# Side-chain swaps in a nanobody against a Lachnospiraceae protein

The target is the phosphomevalonate dehydratase small subunit-like domain-containing protein from Lachnospiraceae.

Target sequence: MIMKEIKDFKVLLEGEVKGEALVSQDPLSFWGGVDPASGEIIDVHHDLRGENLTGKILCIPYDRGSCSGSGVLIEMVKTGTAPAAILCIEAEPVLALGPLIGQKMYGRGMALRTVSKEEYTLLRSGDIVTFTKDSICIGE

Starting nanobody (VHH), numbered sequentially along the chain: QLQLVESGGGLVQAGGSMRLSCAASGSVFKDPSGWHRQAPGKQRELVAAIYEDDTYYDDSVKGRFTISRDNTKNTVYLQMNSLKVEDTAVYYCARLELDPGDGLYWGQGTQVTVSS

Folding the sequences together gives this model.
Amino acid sequence: MIMKEIKDFKVLLEGEVKGEALVSQDPLSFWGGVDPASGEIIDVHHDLRGENLTGKILCIPYDRGSCSGSGVLIEMVKTGTAPAAILCIEAEPVLALGPLIGQKMYGRGMALRTVSKEEYTLLRSGDIVTFTKDSICIGE
Amino acid sequence: QLQLVESGGGLVQAGGSMRLSCAASGSVFKDPSGWHRQAPGKQRELVAAIYEDDTYYDDSVKGRFTISRDNTKNTVYLQMNSLKVEDTAVYYCARLELDPGDGLYWGQGTQVTVSS
Repeated sequence: MIMKEIKDFKVLLEGEVKGEALVSQDPLSFWGGVDPASGEIIDVHHDLRGENLTGKILCIPYDRGSCSGSGVLIEMVKTGTAPAAILCIEAEPVLALGPLIGQKMYGRGMALRTVSKEEYTLLRSGDIVTFTKDSICIGE
Repeated sequence: QLQLVESGGGLVQAGGSMRLSCAASGSVFKDPSGWHRQAPGKQRELVAAIYEDDTYYDDSVKGRFTISRDNTKNTVYLQMNSLKVEDTAVYYCARLELDPGDGLYWGQGTQVTVSS
């Protein structure tokens, strides 16, 4: 059952994906905060610490490390541990470049979109979220 | 601040070969590097990339182009063989600088013209 739809979003990295949401109100630094070999969030001060982001829809306000996060994401694409998507309030285009290069080199990808702060409030950990071409669907 | 300087472009006959070089200023980590090209009236497209020991080639150049890196000279090369008229473009080298301070850096571009 689709409970909600978000139709107003920006695409930074193309992809139609589906996954379980991991949602935080705290920004995450991929550099130092995620183990790219395992996909585990290892930042001891982050509320998602210990969660595995592989195949998930990771929802964070922004990547605290921005530029360095792109390097972690290319490695995660290489090793097969990347999320299915990242959904942010703010994201710089450079964050998408690493996973884009990784997709071309390794044939695995991820999606990246931004939504408004207001739309972000609709997301809850455990929701099944689907990225379609025209929407972000929350629910089955 | 990282600067990238391309060299090696010019005019070549179809079937010929050409080697492009992209030298980086300063000391940098072994970051993802690549070559893009832009033909007249077309969008810029990725042609080849290198990250660690892995390489990528666009299908249009696979088997004809080889990307390589000389880390002692901080230089990335594109060896272009069996050149075709459709390879005519401005070629840009690019580097995604990882740790610390990510950034995407482009060279000025070098013209490659393949005549029949």

Every structure and outcome here is a computed prediction, and none comes from measurement.

## 1. Lys30 to Arg

Swapping Lys30 to Arg in the binder's CDR1 loop is predicted to be harmless but brings no gain. Neither positively charged side chain keeps a lasting contact with the target. The starting sequence remains the baseline, the best design so far.

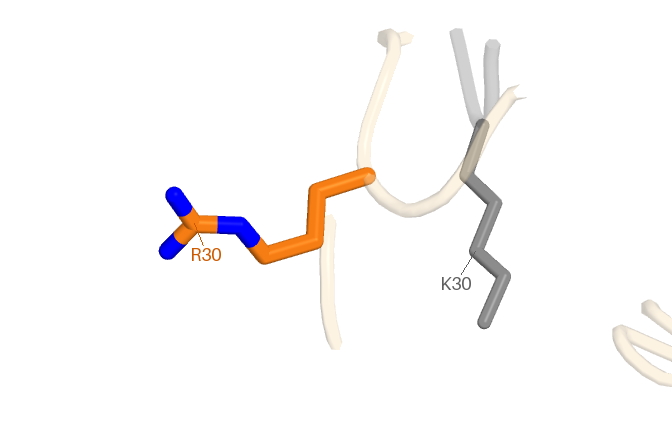
Lys30 to Arg, with the old side chain gray and the new one orange; target residues, blue in close-ups, are too distant to appear here. Throughout, dashed lines are the polar contacts of just the one model drawn; the description keeps to bonds found in a majority of the models.

## 2. Leu104 to Ile

With Leu104 to Ile in CDR3, the design ranks level with the baseline. Leucine rests against the target's Leu97, and isoleucine reaches Val94 as well. Either aliphatic shape appears to suit this hydrophobic stretch of helix, and leucine stays.

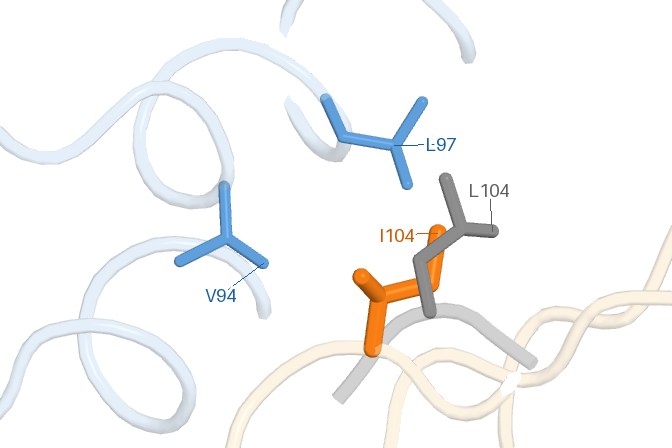
Leu104 to Ile, beside the target's Val94 and Leu97.

## 3. Asp102 to His

Changing Asp102 to His in CDR3 leaves the modelled interaction about the same. Aspartate grazes the target's Ser66 and Cys67, and histidine only Cys67. Such marginal contact probably makes little use of the negative charge, and the swap is not kept.

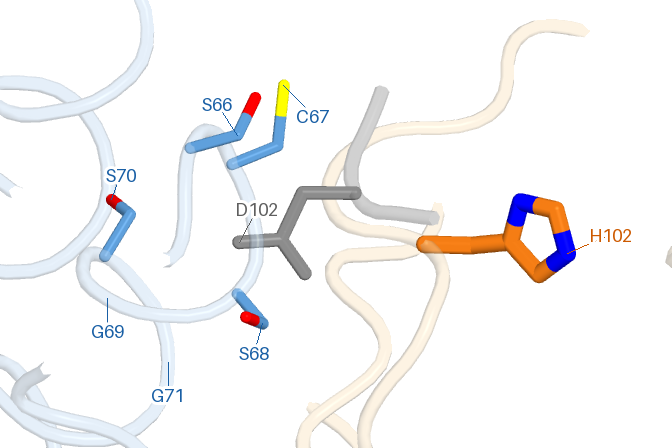
Asp102 to His, with the target's segment from Ser66 through Gly71.

## 4. Leu96 to Gln

The predicted effect of Leu96 to Gln in CDR3 is negative. Leucine lightly contacts the target's Ser70, Val94 and Gly98, while the glutamine design cannot be placed reliably on the target. A polar amide may be a poor match for these partly nonpolar surroundings, so leucine is retained.

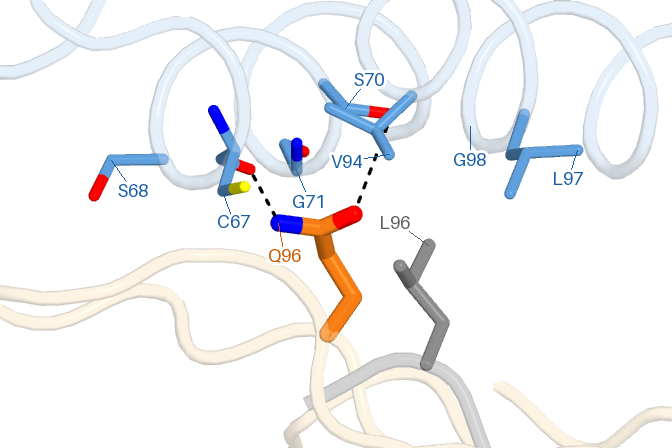
Leu96 to Gln, among target residues including Ser70, Val94, Leu97 and Gly98.

## 5. Tyr51 to Lys

Tyr51 to Lys, in CDR2, has a neutral predicted effect. Both side chains lie against the target's Ile74 and Met105. Lysine replaces a hydrogen bond to the target's Glu75 with a salt bridge, but also brings its positive charge near the target's Lys78. Attraction and repulsion may roughly cancel, and the baseline keeps tyrosine.

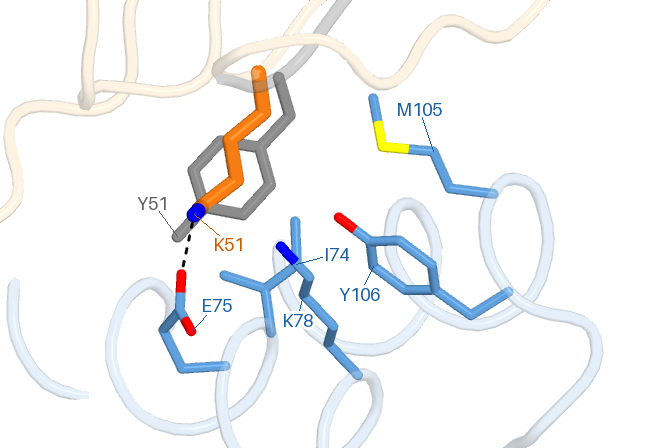
Tyr51 to Lys, with the target's Ile74, Glu75, Lys78 and Met105.

## 6. Asp99 to Gly

On swapping Asp99 to Gly in CDR3, the modelled interaction gets much stronger. Aspartate only brushes the target's Ser68, whereas glycine forms a backbone hydrogen bond with it. The binder's Asp102 gains a hydrogen bond to the same serine.

Having no side chain, glycine can adopt backbone angles that are costly for other residues, which plausibly lets the loop settle against the target. This design becomes the baseline.

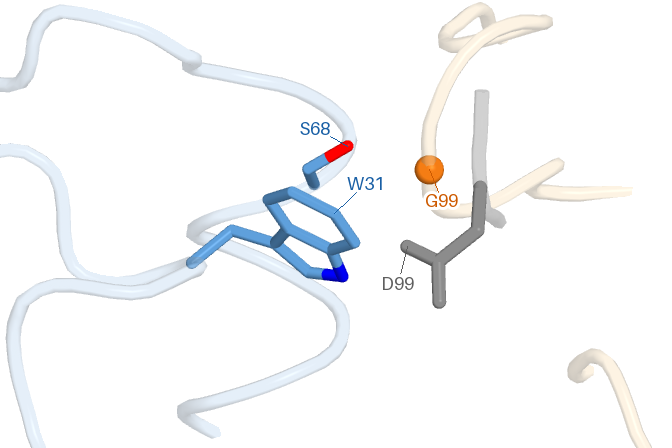
Asp99 to Gly, near the target's Trp31 and Ser68.

## 7. Asp54 to Val

The design carrying Asp54 to Val in CDR2 ranks far lower. Aspartate forms a salt bridge with the target's Lys78, and both leans on and hydrogen-bonds to the target's Tyr106. Valine can supply neither polar interaction, a likely reason for the drop, though its own contacts are unknown because no dependable binding arrangement emerges. Aspartate stays.

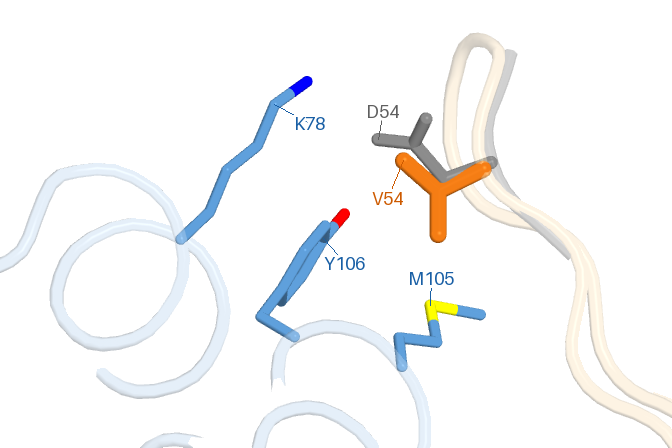
Asp54 to Val, overlaid on the baseline's pose beside the target's Lys78, Met105 and Tyr106.

## 8. Glu97 to Val

Glu97 to Val in CDR3 is predicted to be helpful. Glutamate makes only glancing contact with the target's Ser68, and valine does likewise with Cys67, so the contacts do not explain the gain. An uncharged, β-branched residue might favor a useful loop shape. Val97 joins Gly99 in the baseline.

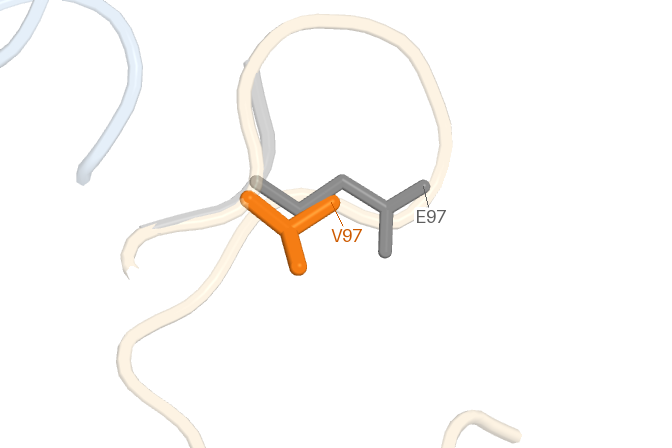
Glu97 to Val, with no target residue near enough to be drawn.

## 9. Asp54 to Val, with Val97 present

Applied to the updated baseline, Asp54 to Val again makes the modelled interaction much weaker. The aspartate's bonds to the target's Lys78 and Tyr106 are forfeited, and the binder's placement is once more uncertain. The improvement in CDR3 apparently cannot cover for this loss in CDR2, and the swap is dropped.

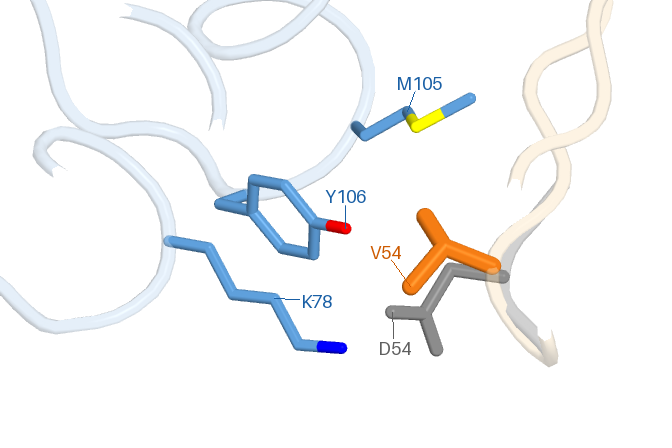
Asp54 to Val, superimposed on the Val97 baseline's pose, with the target's Lys78, Met105 and Tyr106.

## 10. Gly101 to Asp

Swapping Gly101 to Asp in CDR3 leaves the ranking essentially unchanged. Neither residue engages the target consistently, which may be why there is room for a side chain and a charge. The baseline keeps glycine.

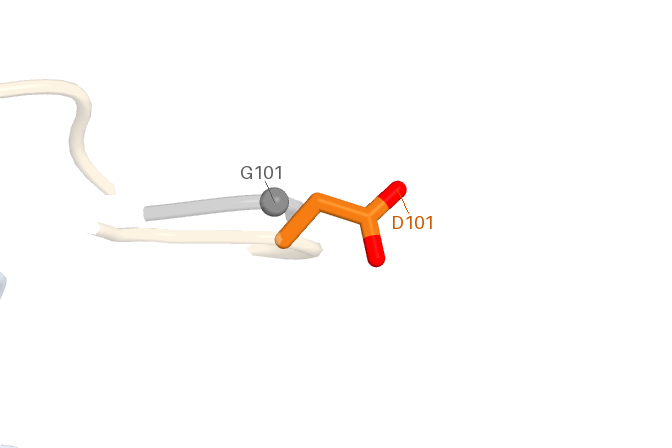
Gly101 to Asp, with no target residue within drawing range.

## 11. Glu52 to His

Glu52 to His in CDR2 is predicted to be harmful. Glutamate forms a salt bridge with the target's Lys78 while sitting close to the like-charged Glu75, and histidine scarcely reaches either. The salt bridge seems to be worth more than relief from the repulsion, so glutamate remains.

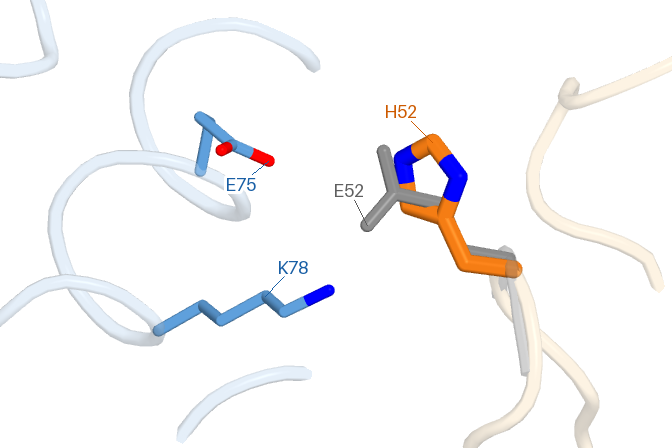
Glu52 to His, beside the target's Glu75 and Lys78.

## 12. Gly103 to Arg

The predicted effect of Gly103 to Arg in CDR3 is strongly negative. Glycine just reaches the target's Cys67, whereas arginine finds no stable partner and the binder shifts. The binder's Leu96 loses its packing with the target's Cys67 and Ser70, and the binder's Leu98 comes away from the target's Trp31. The loop probably cannot accommodate so large a residue in its existing shape, and glycine is kept.

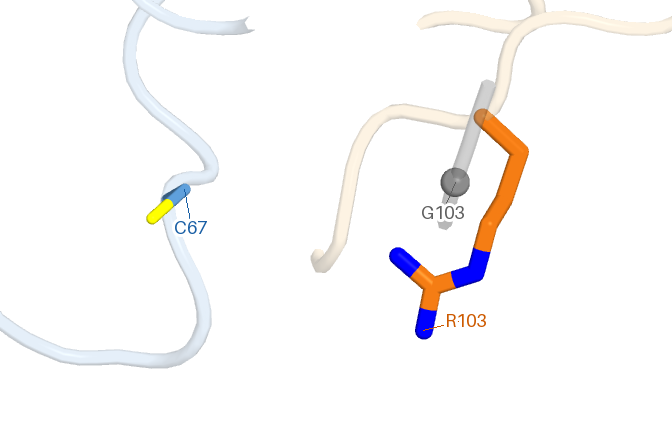
Gly103 to Arg, near the target's Cys67.

## 13. Gly99 to Asn

With Gly99 to Asn in CDR3, the design ranks far lower. The backbone hydrogen bond to the target's Ser68 gives way to a faint contact with its Trp31. The binder's Leu46 and Leu98 also lose their packing against the target's Lys104 and Trp31, respectively.

Neutral asparagine and charged aspartate both fare much worse than glycine here, which points to size or backbone geometry more than charge. Gly99 stays.

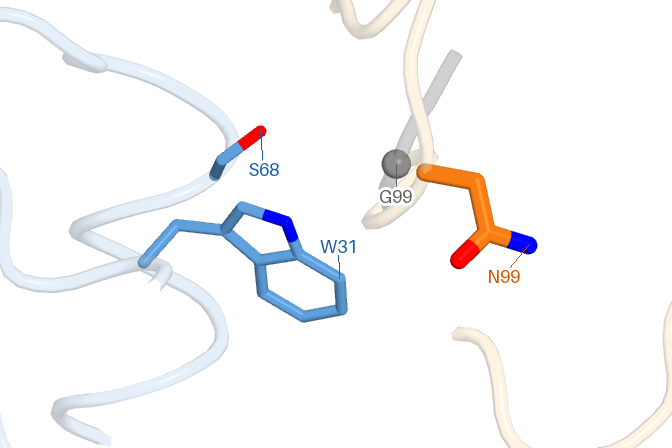
Gly99 to Asn, with the target's Trp31 and Ser68.

## 14. Pro32 to Ile

Swapping Pro32 to Ile in CDR1 has a large positive predicted effect. Proline only skims the target's Ile74, while isoleucine fits against both Ile74 and Ile101. Further packing appears between the binder's Phe29, Ala49 and Leu96 and the target's Trp31, Ile101 and Val94, respectively. In exchange, Leu96 gives up packing with the target's Ser70, and the binder's Asp102 loses a hydrogen bond to the target's backbone at Ser68.

Isoleucine likely fills a hydrophobic patch that proline's compact ring covers poorly, and releasing the ring's hold on the backbone may also help. Ile32 enters the baseline.

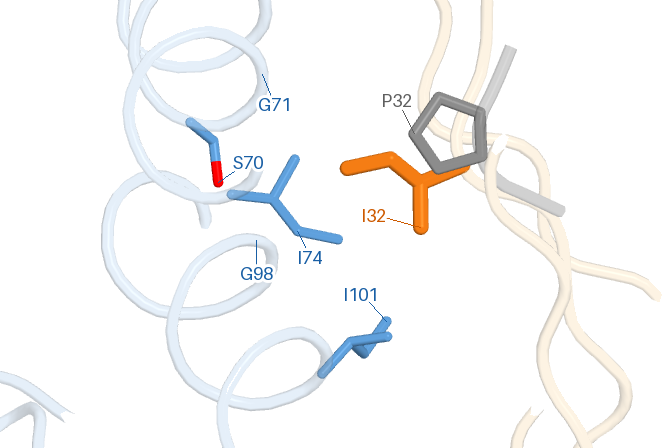
Pro32 to Ile, among target residues including Gly71, Ile74, Gly98 and Ile101.

## 15. Leu98 to Tyr

After Leu98 to Tyr in CDR3, the modelled interaction is about as strong as before. Tyrosine preserves leucine's contacts with the target's Trp31 and Gly71 and adds Ser68. Meanwhile the target's Glu75 loses both its hydrogen bond with the binder's Tyr51 and its unfavorable closeness to the binder's Glu52. These changes may offset one another, and leucine is retained.

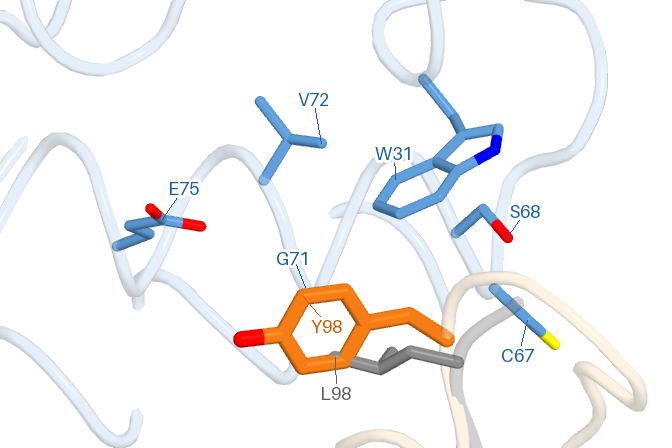
Leu98 to Tyr, with target residues including Trp31, Ser68, Gly71 and Glu75.

## 16. Phe29 to Trp

Phe29 to Trp in CDR1 is predicted to be harmless, without improving on the baseline. Either aromatic residue lies against the target's Trp31, but with tryptophan the binder's Leu98 no longer does. The larger ring may simply compete for the same surface, so phenylalanine stays.

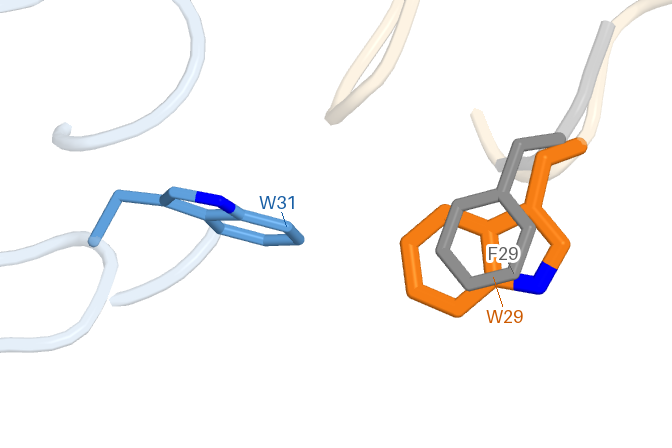
Phe29 to Trp, next to the target's Trp31.

## 17. Ile50 to Tyr

The design with Ile50 to Tyr in CDR2 ranks alongside the baseline. Both residues make only slight contact with the target's Met105, so the ring seems to find little extra surface. The binder's Ala49 loses its packing with the target's Ile101 at no evident cost. The swap is not carried forward.

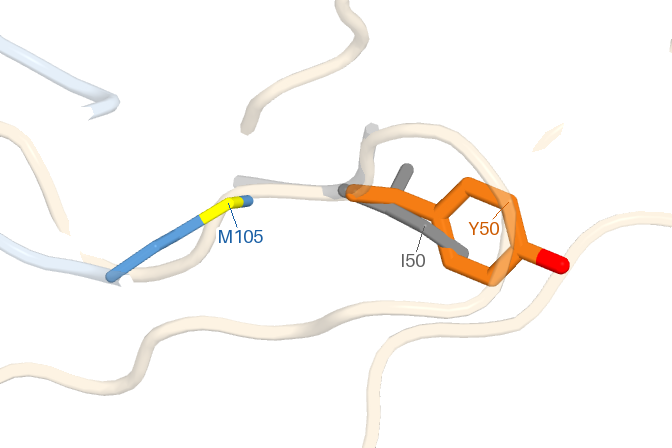
Ile50 to Tyr, near the target's Met105.

## 18. Asp102 to Ser

For Asp102 to Ser in CDR3, the predicted effect is neutral. In this baseline, aspartate sits against the target's Cys67 and hydrogen-bonds to its Ser68, while the shorter serine only grazes them. Together with the earlier histidine result, this suggests that the position contributes little overall. Aspartate remains.

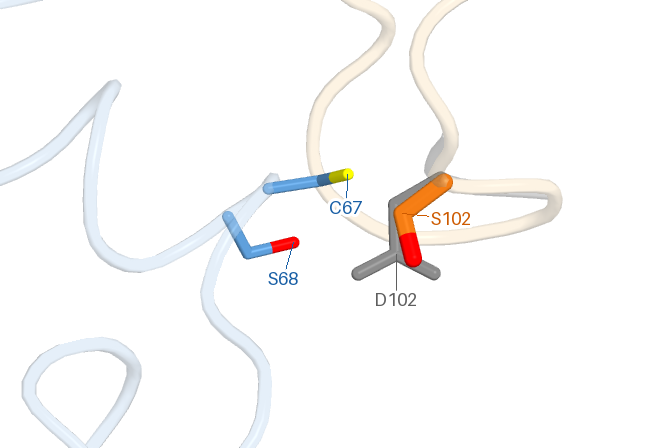
Asp102 to Ser, beside the target's Cys67 and Ser68.

## The highest-ranked design

The best design combines Asp99 to Gly, Glu97 to Val and Pro32 to Ile. It ranks far higher than the start, and its interface is predicted with confidence.

Final sequence: QLQLVESGGGLVQAGGSMRLSCAASGSVFKDISGWHRQAPGKQRELVAAIYEDDTYYDDSVKGRFTISRDNTKNTVYLQMNSLKVEDTAVYYCARLVLGPGDGLYWGQGTQVTVSS

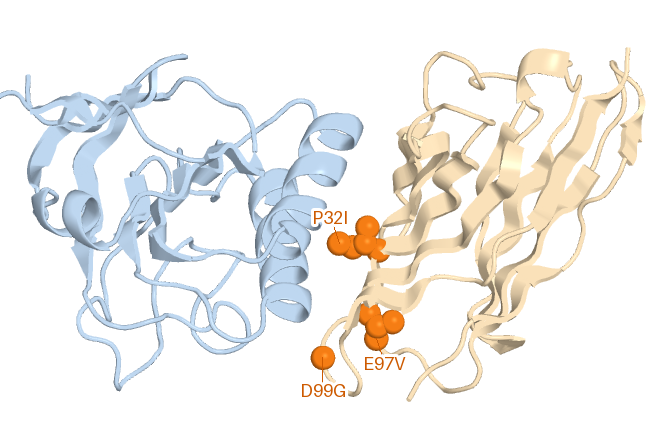
The final complex, with the target pale blue, the binder pale orange and the changed positions Ile32, Val97 and Gly99 as orange spheres.

## What this target wants from a binder

The predictions favor hydrophobic cover for the target's helices. Isoleucine at binder position 32 meets the target's Ile74 and Ile101, while the binder's Leu96 and a leucine or isoleucine at 104 cover the target's Val94 and Leu97. Around them, the binder's Phe29 and Leu98 meet the target's Trp31, and the binder's Leu46, Tyr51 and Tyr56 lie along the target's Lys104 and Met105. Larger rings at 29 or 98 bring no predicted gain.

In CDR2, they favor acidic side chains at 52 and 54 to pair with the target's Lys78, especially Asp54, which also hydrogen-bonds to the target's Tyr106. In CDR3, they favor glycine at 99 for a backbone hydrogen bond to the target's Ser68, glycine at 103, and valine over glutamate at 97.

Binder positions 30, 50, 101 and 102 tolerate the swaps tried. The choices to avoid, according to the predictions, are proline at 32, polar glutamine at 96, loss of the acid at 52 or 54, and added bulk at 99 or 103.